# Side-chain swaps in a minibinder against limonene-1,2-epoxide hydrolase

This site on limonene-1,2-epoxide hydrolase from Alphaproteobacteria poses a mixed chemical problem. A binder must cover methionines and aliphatic side chains while also accommodating acidic residues and backbone groups that would otherwise hydrogen-bond with water. All structures and binding outcomes described here are computed predictions, and none is an experimental measurement.

Target sequence: MPTPIETVSAFCATFVEDGGRPAVRRWFTPTTRWVNEGISVTTGADEAIAMIDGLETSMGISTVHIDMLAIATDGTRVLTERLDRFERADGSEIGRVMIMGIFELEGDKIVEWRDYFDVTAVQKFSAG

Starting 67-residue binder: MEKEKEAYKKIYISLYRNFKNMKKVFGDLFDFDEAVKKMDKVLDEKFGKLSKEEREEIKEEIKKIFK

Structure prediction before any mutation:
């Protein structure tokens, strides 16, 4: 049984693949809430993947690199400090944002993922 | 069929609301029309058991809610 930190670390490390779709398929449940505070909420893997599809077409996001800067746990929740870097399909950078995120787990699955970040950093992203 | 229709409505409302919020927050950085077109394509394929008419009726109803 992976620890909470091992679960979240593996999820984040996998997120670089195919825009994060395999990570969502592997670690989300049908009721998992993915929250970008003040912006969006999805429930379950299907909604999350459709959101990824929308972000790809609307903002050009093809690859998300998650740089884990700090990670901690209280036993059931995992708190992360991350630098998320967004790339187009050609490898050029769209932008990057510092994120504080909370993951809630049940077993080896993510049941809630809440990200908190400075919206103005994202508003400065390159349109291309 | 009624379960499939309700599932379609639920996911469509959720995503459409999210895209509206993203457009409000990010403005021209977020191509709302393209996001909705992609959503329509993906969900139409996933909910193929619904008729095209049923899907279109639901989409129109939802869009009226959000203007």
């Amino acid at each position: 049984m992976p620890t909470p930190i091992e679960t979240v670390s593996a999820f984040c490390a996998t997120f670089v693949e195919d825009g994060g779709r395999p990570a969502v398929r592997r670690w989300f449940t049908p009721t998992t809430r993915w929250v970008n505070e003040g912006i969006s909420v999805t429930t379950g893997a299907d909604e999350a993947i459709a959101m990824i599809d929308g972000l790809e077409t609307s903002m050009g996001i093809s690859t998300v690199h998650i740089d884990m800067l700090a990670i901690a746990t209280d036993g059931t929740r995992v708190l992360t400090e991350r630098l998320d870097r967004f790339e187009r399909a050609d490898g050029s950078e769209i932008g990057r944002v510092m994120i504080m995120g909370i993951f809630e787990l049940e077993g080896d699955k993510i049941v809630e993922w809440r990200d908190y970040f400075d919206v103005t950093a994202v508003q400065k992203f390159s349109a291309g | 069929m009624e379960k499939e229709k309700e599932a379609y409505k639920k996911i469509y409302i959720s995503l459409y609301r999210n895209f509206k919020n993203m457009k409000k927050v990010f403005g021209d950085l977020f191509d709302f029309d393209e996001a909705v077109k992609k959503m329509d394509k993906v969900l139409d394929e996933k909910f193929g058991k619904l008729s095209k008419e049923e899907r279109e009726e639901i989409k129109e109803e939802i869009k009226k809610i959000f203007k």

The binder meets the target through its first helix, the following loop and its second helix. Each variant is built on the running best and compared with it. Target residues are labelled as such, and all others belong to the binder.

## 1. Ile11Arg/Asp31Gln

Ile11, in the first helix, rests against target Glu47, while the loop residue Asp31 shares a backbone hydrogen bond with target Ser58. The variant ranks far worse than the starting design. Arg11 forms a salt bridge with target Glu47, Gln31 keeps the backbone bond, and Asn21 replaces Phe26 against target Ile39. These contacts do not explain the decline, and neither swap can be blamed individually.

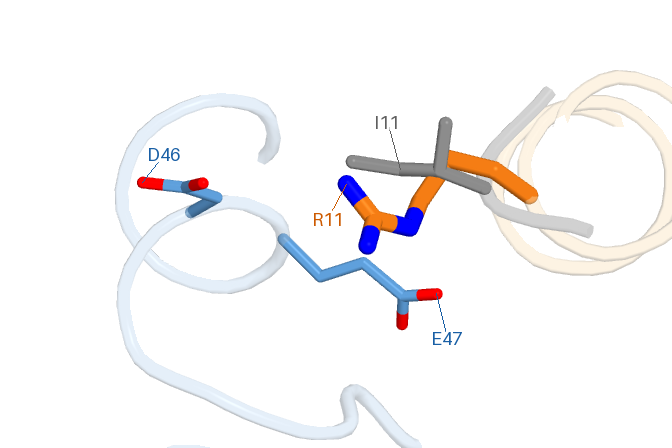
Ile11Arg near target Asp46 and Glu47, with the old side chain gray, the new one orange and target residues blue. Throughout, dashed lines are the polar contacts of just the one model drawn; the text goes by what most predictions agree on, which may be fewer bonds.

## 2. Ser14Phe

Ser14, in the first helix, hydrogen-bonds to target Glu47. The swap is predicted to be severely damaging, and the variant cannot be placed reliably on the target. Phenylalanine lacks the hydroxyl and probably crowds a space suited to a small polar group.

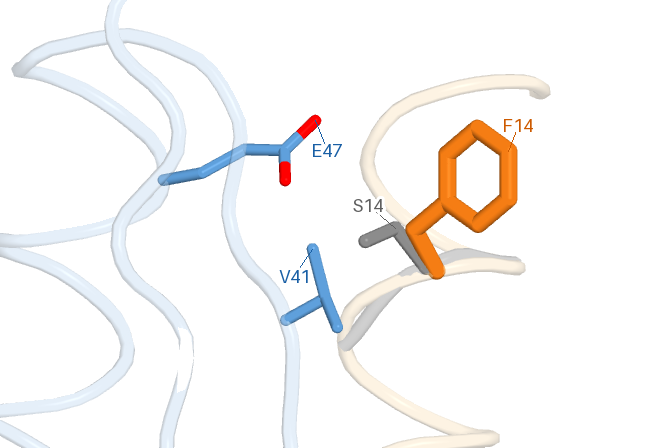
Ser14Phe laid onto the earlier design's pose, with target Val41 and Glu47.

## 3. Met22Ile

Met22 extends from the first helix to target Ile39, Met51 and Leu55. The variant is superior by the score and becomes the running best. Ile22 only grazes those residues, and Phe26 leaves target Ile39, so added contact does not explain the gain. A less flexible hydrophobic side chain may cost less entropy to bury.

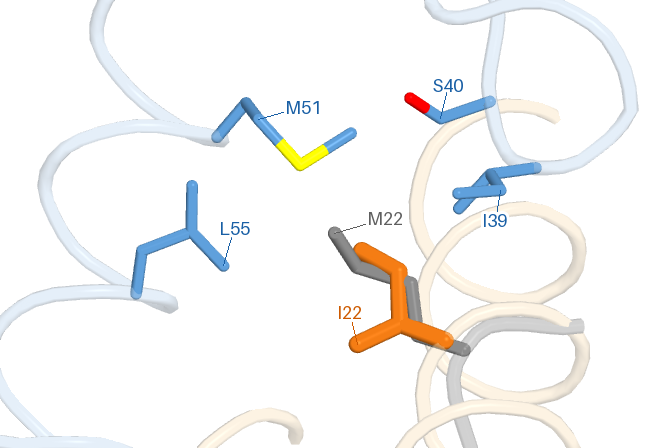
Met22Ile with target Ile39, Ser40, Met51 and Leu55.

## 4. Lys46Asn

Lys46, in the second helix, forms a salt bridge with target Asp46. The swap is predicted to destabilize the complex and is dropped. Asn46 finds no lasting partner, although Ala35 now touches target Gly54. Loss of the charge pair is the likely cause, since asparagine is shorter and neutral.

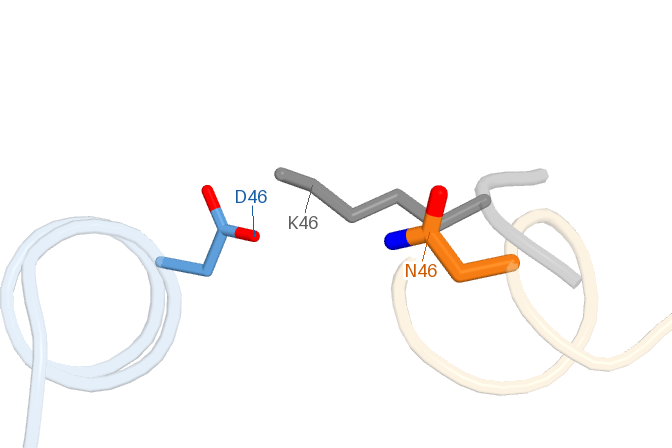
Binder Lys46Asn with target Asp46.

## 5. Leu15Phe/Ile22Ala

In the first helix, Leu15 lies against target Ala50 and Met51, while Ile22 brushes target Ile39, Met51 and Leu55. The pair ranks far worse. Phe15 additionally reaches target Thr42 and Glu47, Ala22 only skims target Ile39, and the losses elsewhere include the Ser14 hydrogen bond. The ring may displace its neighbours, or alanine may leave a gap; the two effects cannot be separated.

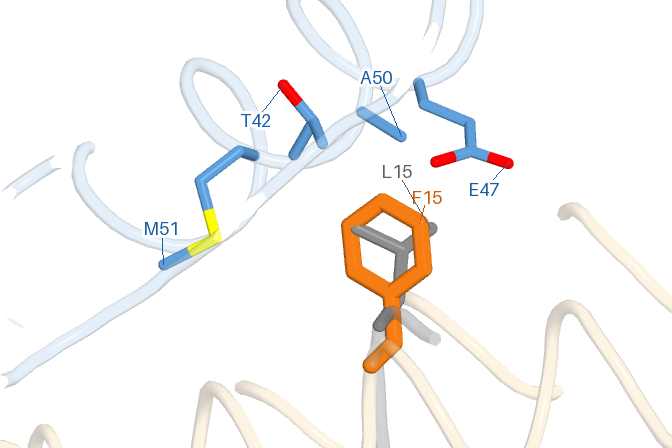
Leu15Phe with target Thr42, Glu47, Ala50 and Met51.

## 6. Phe19Leu

Phe19, in the first helix, covers target Met51 and Gly54. This variant is far inferior by the score, and no dependable binding geometry emerges. Glycine leaves a shallow spot on a helix, which a broad ring may fill better than leucine does.

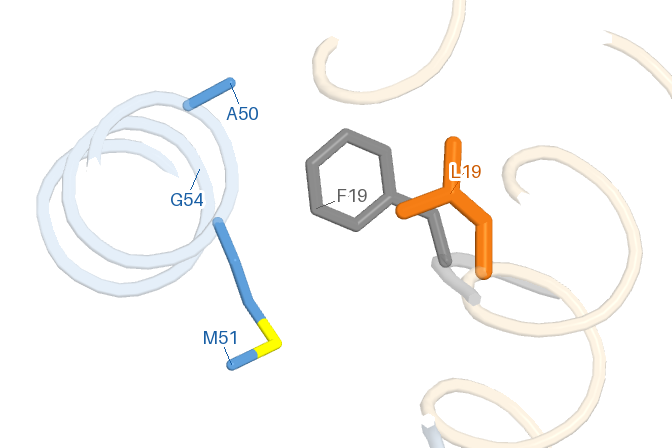
Phe19Leu with target Ala50, Met51 and Gly54.

## 7. Phe19Ile

Isoleucine now replaces the same ring over target Met51 and Gly54. The swap is predicted to destabilize the complex greatly, and the binder's placement is again uncertain. Both aliphatic replacements fare badly, suggesting that this position depends on size or flatness as well as hydrophobicity.

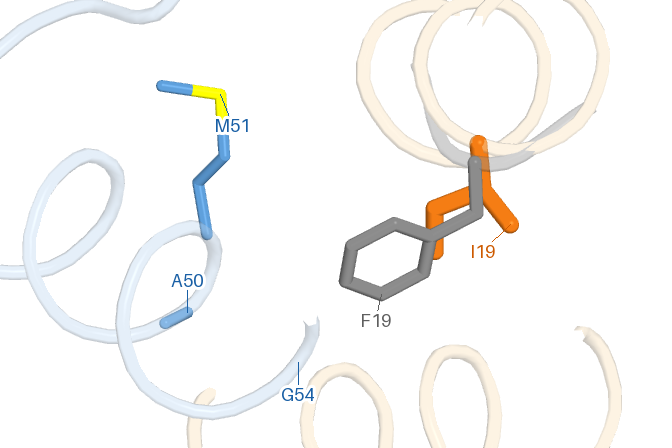
Phe19Ile with target Ala50, Met51 and Gly54.

## 8. Asn18Asp/Phe26Leu

Asn18 touches target Ser40 and Met51 and hydrogen-bonds to the backbone of target Val41. Further along the first helix, Phe26 meets target Met59 and Val122. The pair is predicted to be advantageous and joins Met22Ile in the running best.

Asp18 retains the asparagine's contacts, while Leu26 keeps the ring's partners and adds target Gln123. Phe19 loses touch with target Gly54, as does Val25 with target Ile39. Aspartate may accept a stronger hydrogen bond, or leucine may fit more comfortably, but neither swap can take the credit alone.

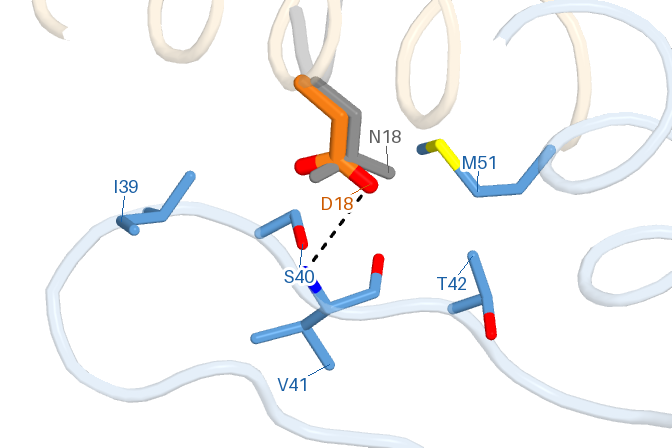
Asn18Asp with target Ile39, Ser40, Val41, Thr42 and Met51.

## 9. Ile11Phe/Lys23Ala

Ile11 contacts target Glu47, whereas Lys23, in the same helix, has no persistent target partner. The variant ranks about level with the running best and is not kept. Phe11 spreads across target Asp46, Glu47 and Ala50, and Ala23 stays out of contact. Covering this largely acidic surface with a ring probably offers little hydrophobic benefit.

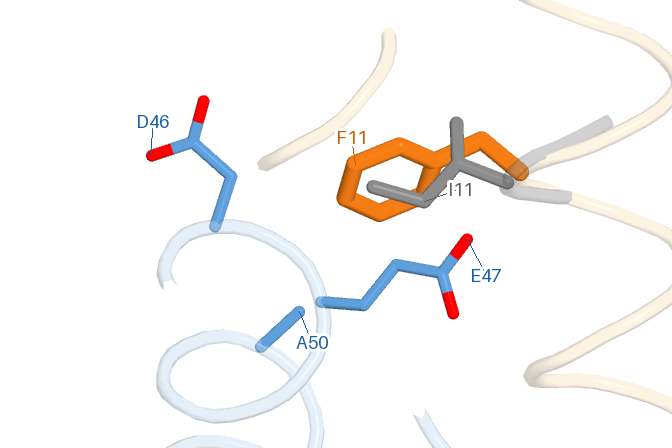
Ile11Phe with target Asp46, Glu47 and Ala50.

## 10. Ile11His/Ile22Leu

In the running best, Ile11 leans on target Glu47 and Ile22 on target Met51. The swaps are predicted to be tolerated without gain, so both isoleucines stay. His11 hydrogen-bonds to target Glu47, and Leu22 adds target Ile39. These additions may be offset as Leu26 parts from target Gln123 and Phe30 from target Leu55.

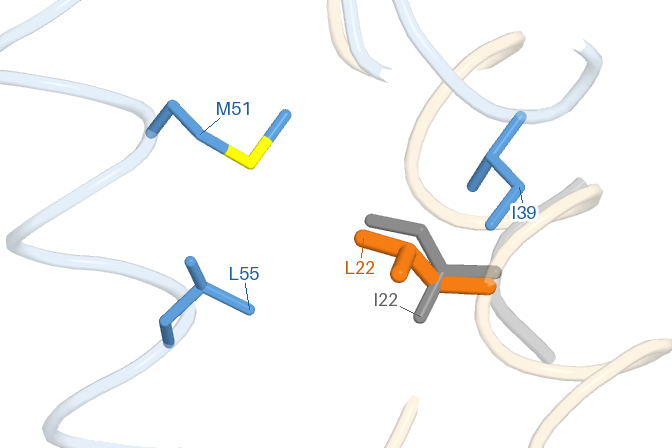
Ile22Leu with target Ile39, Met51 and Leu55.

## 11. Phe19Leu/Leu26Gly

Phe19 sits against target Met51, and Leu26 against target Met59, Val122 and Gln123. The combination is predicted to be highly damaging and yields no trustworthy arrangement of the complex. Phe19Leu could suffice to explain this, given variant 6. Glycine removes a side chain and tends to loosen helices, but its share is unknown.

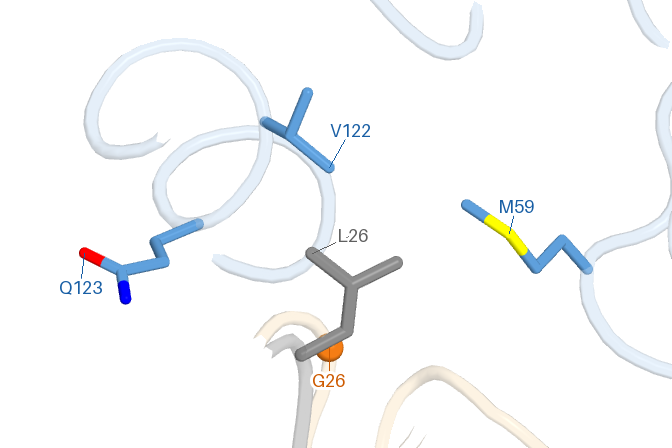
Leu26Gly with target Met59, Val122 and Gln123.

## 12. Glu34Lys

Glu34, in the second helix, makes only glancing contact with target Thr57. The charge reversal leaves the ranking essentially unchanged and is not retained. Lys34 settles against that threonine, while Asp18 lies near the like charge of target Glu47. Position 34 seems too peripheral for its charge to matter much.

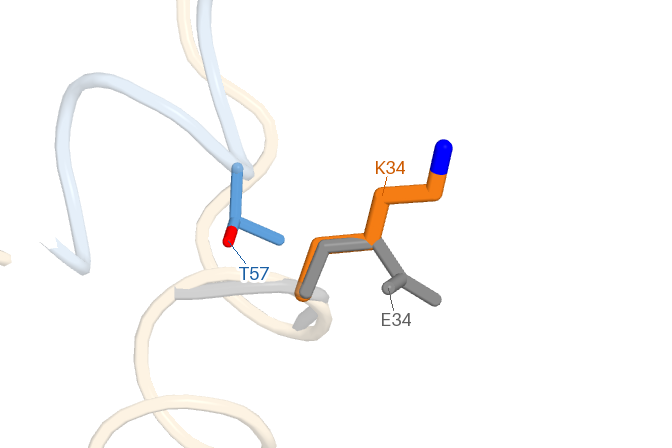
Glu34Lys with target Thr57.

## 13. Val25Leu

Val25, late in the first helix, touches target Val119 and hydrogen-bonds through its backbone to target Gln123. The variant is comparable by the score, and valine remains. Leu25 preserves both interactions and reaches target Ile39. The backbone bond, available to either residue, may matter more than the added bulk.

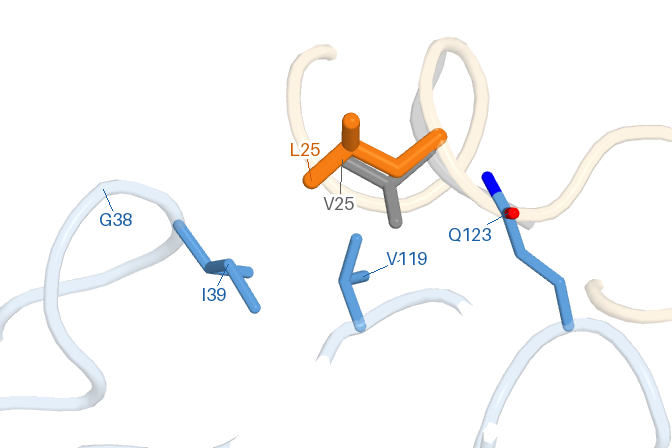
Val25Leu with target Gly38, Ile39, Val119 and Gln123.

## 14. Ile11Phe

Ile11, which lies against target Glu47, is here replaced without an accompanying swap. Phenylalanine is predicted to be tolerated but brings no advantage and is not kept. The ring again covers target Asp46, Glu47 and Ala50. The agreement with variant 9 suggests that Lys23Ala has little effect there.

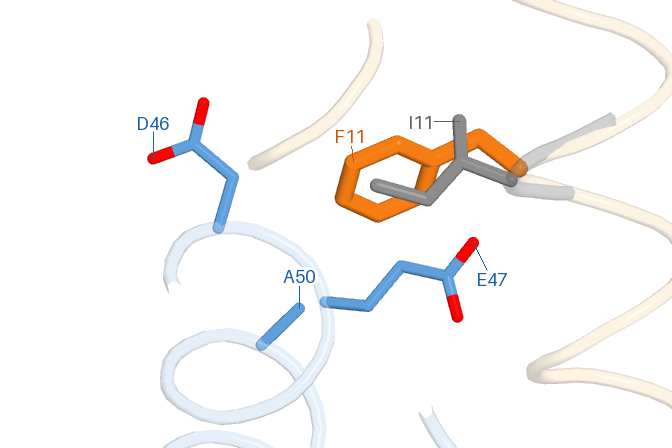
Ile11Phe beside target Asp46, Glu47 and Ala50.

## 15. Arg17Met/Lys38His

Arg17, in the first helix, lightly contacts target Val41, and Lys38, in the second, lies along target Asp53 and Thr57. The variant is inferior by the score. Met17 makes no sustained contact, while His38 keeps both of the lysine's partners. Each swap reduces positive charge, which plausibly matters beside an acidic surface, although neither is tested alone.

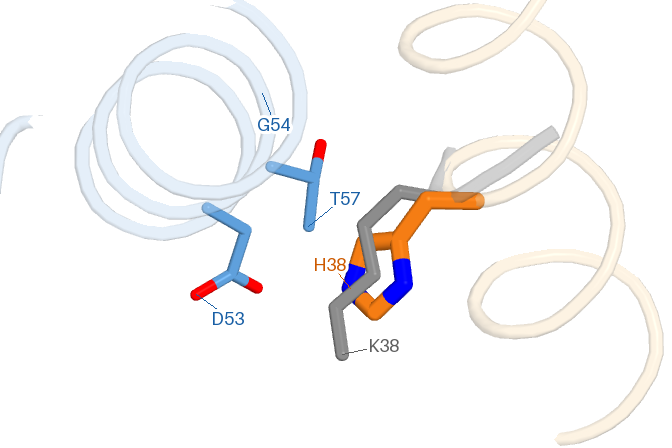
Lys38His with target Asp53, Gly54 and Thr57.

## 16. Ile11Arg

Arginine takes the place of Ile11 beside target Glu47, this time as a single swap. The variant ranks worse. Arg11 touches target Asp46 and Glu47 and forms a salt bridge with the former, but Phe30 loses target Leu55 and Lys38 loses target Thr57. The new ion pair may not repay the cost of desolvation and altered packing elsewhere.

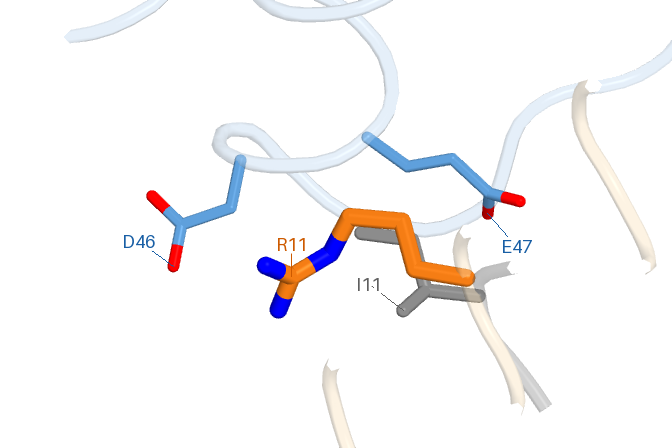
Ile11Arg with target Asp46 and Glu47.

## 17. Val25Tyr/Val42Asp

Val25 engages target Val119 and Gln123, while Val42, in the second helix, just reaches target Asp53. The pair is predicted neither to stabilize nor to destabilize the complex appreciably, and is set aside. Tyr25 keeps the valine's interactions and adds target Ile39, whereas Asp42 brings a negative charge close to target Asp53. Both effects may be small, or they may cancel.

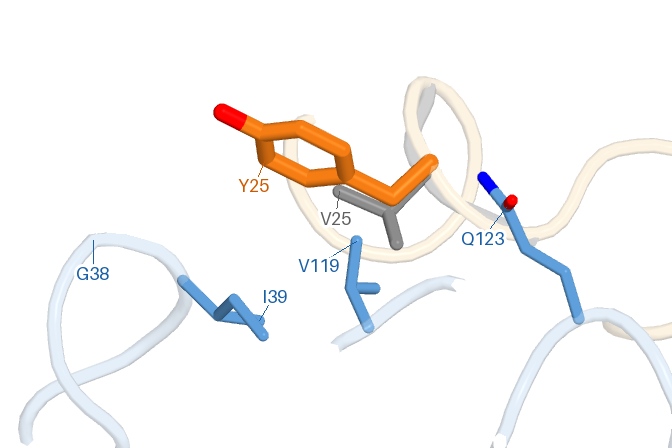
Val25Tyr with target Gly38, Ile39, Val119 and Gln123.

## 18. Asp31Ser

In the loop, Asp31 rests on target Ser58, and their backbones are hydrogen-bonded. The variant ranks about the same, leaving the running best in place. Ser31 maintains the contact without the hydrogen bond, and Phe19 regains target Gly54. Neither the carboxylate nor that bond appears essential.

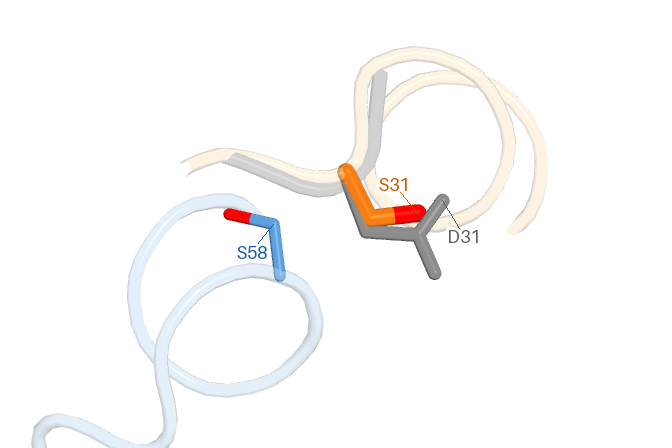
Asp31Ser with target Ser58.

## 19. Val25Asn/Leu29Thr

Val25 meets target Val119 and Gln123, and the loop residue Leu29 nestles against target Gln123, Phe125 and Ala127. Together the swaps are predicted to destabilize the complex severely, and the binder has no well-defined position. Both introduce polar groups against a largely nonpolar patch, a plausible cause that cannot be assigned to either alone.

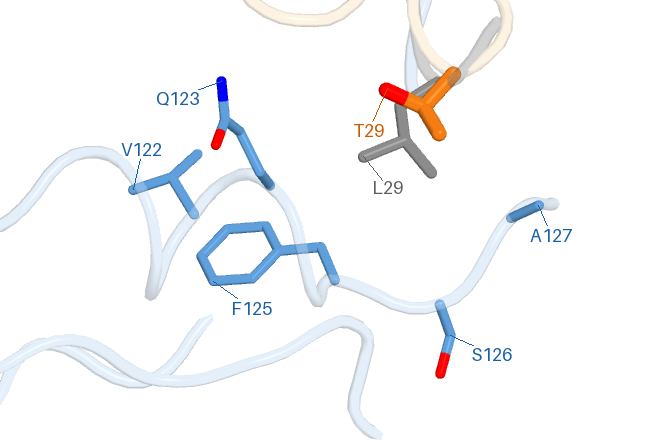
Leu29Thr laid onto the earlier design's pose, with target Val122, Gln123, Phe125, Ser126 and Ala127.

## What the predictions favor

The best design overall is variant 8, which carries Asn18Asp/Met22Ile/Phe26Leu. It ranks far better than the start, and its interface is predicted with confidence.

Final sequence: MEKEKEAYKKIYISLYRDFKNIKKVLGDLFDFDEAVKKMDKVLDEKFGKLSKEEREEIKEEIKKIFK

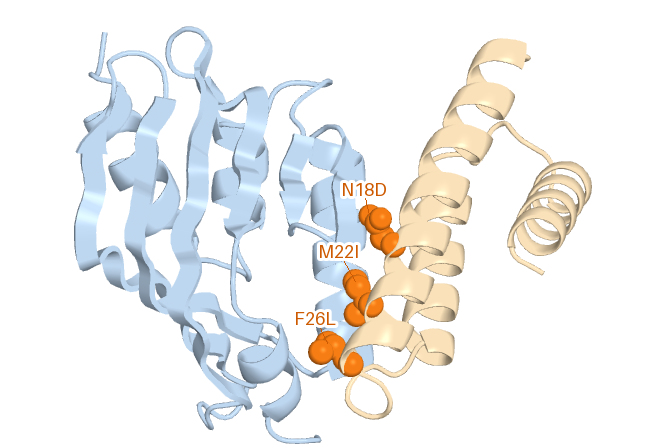
The whole final complex, with the target pale blue, the binder pale orange and side chains that differ from the start as orange spheres.

The predictions favor a hydrophobic core in which Leu15, Phe19 and Ile22 surround target Met51, with an aromatic ring at 19 and isoleucine preferred to methionine at 22. Val25, Leu26, Leu29 and Phe30 extend this cover to target Leu55, Met59 and the target's C-terminal segment. Polar anchors complete the interface: the small Ser14 hydrogen-bonds to target Glu47, Ser14 and Asp18 to the backbone of target Val41, and Asn21 to that of target Ile39. Lysine is preferred to asparagine at 46, although its salt bridge is not among the final contacts, and positive charge may also help at 17 or 38.

Positions 11, 25, 31 and 34 accept some substitutions without predicted gain, even when these add contacts. The models disfavor arginine at 11, a bulky ring at 14 and branched aliphatic residues at 19. On the evidence of paired swaps only, they also disfavor enlarging 15 while shrinking 22, and making both 25 and 29 small and polar.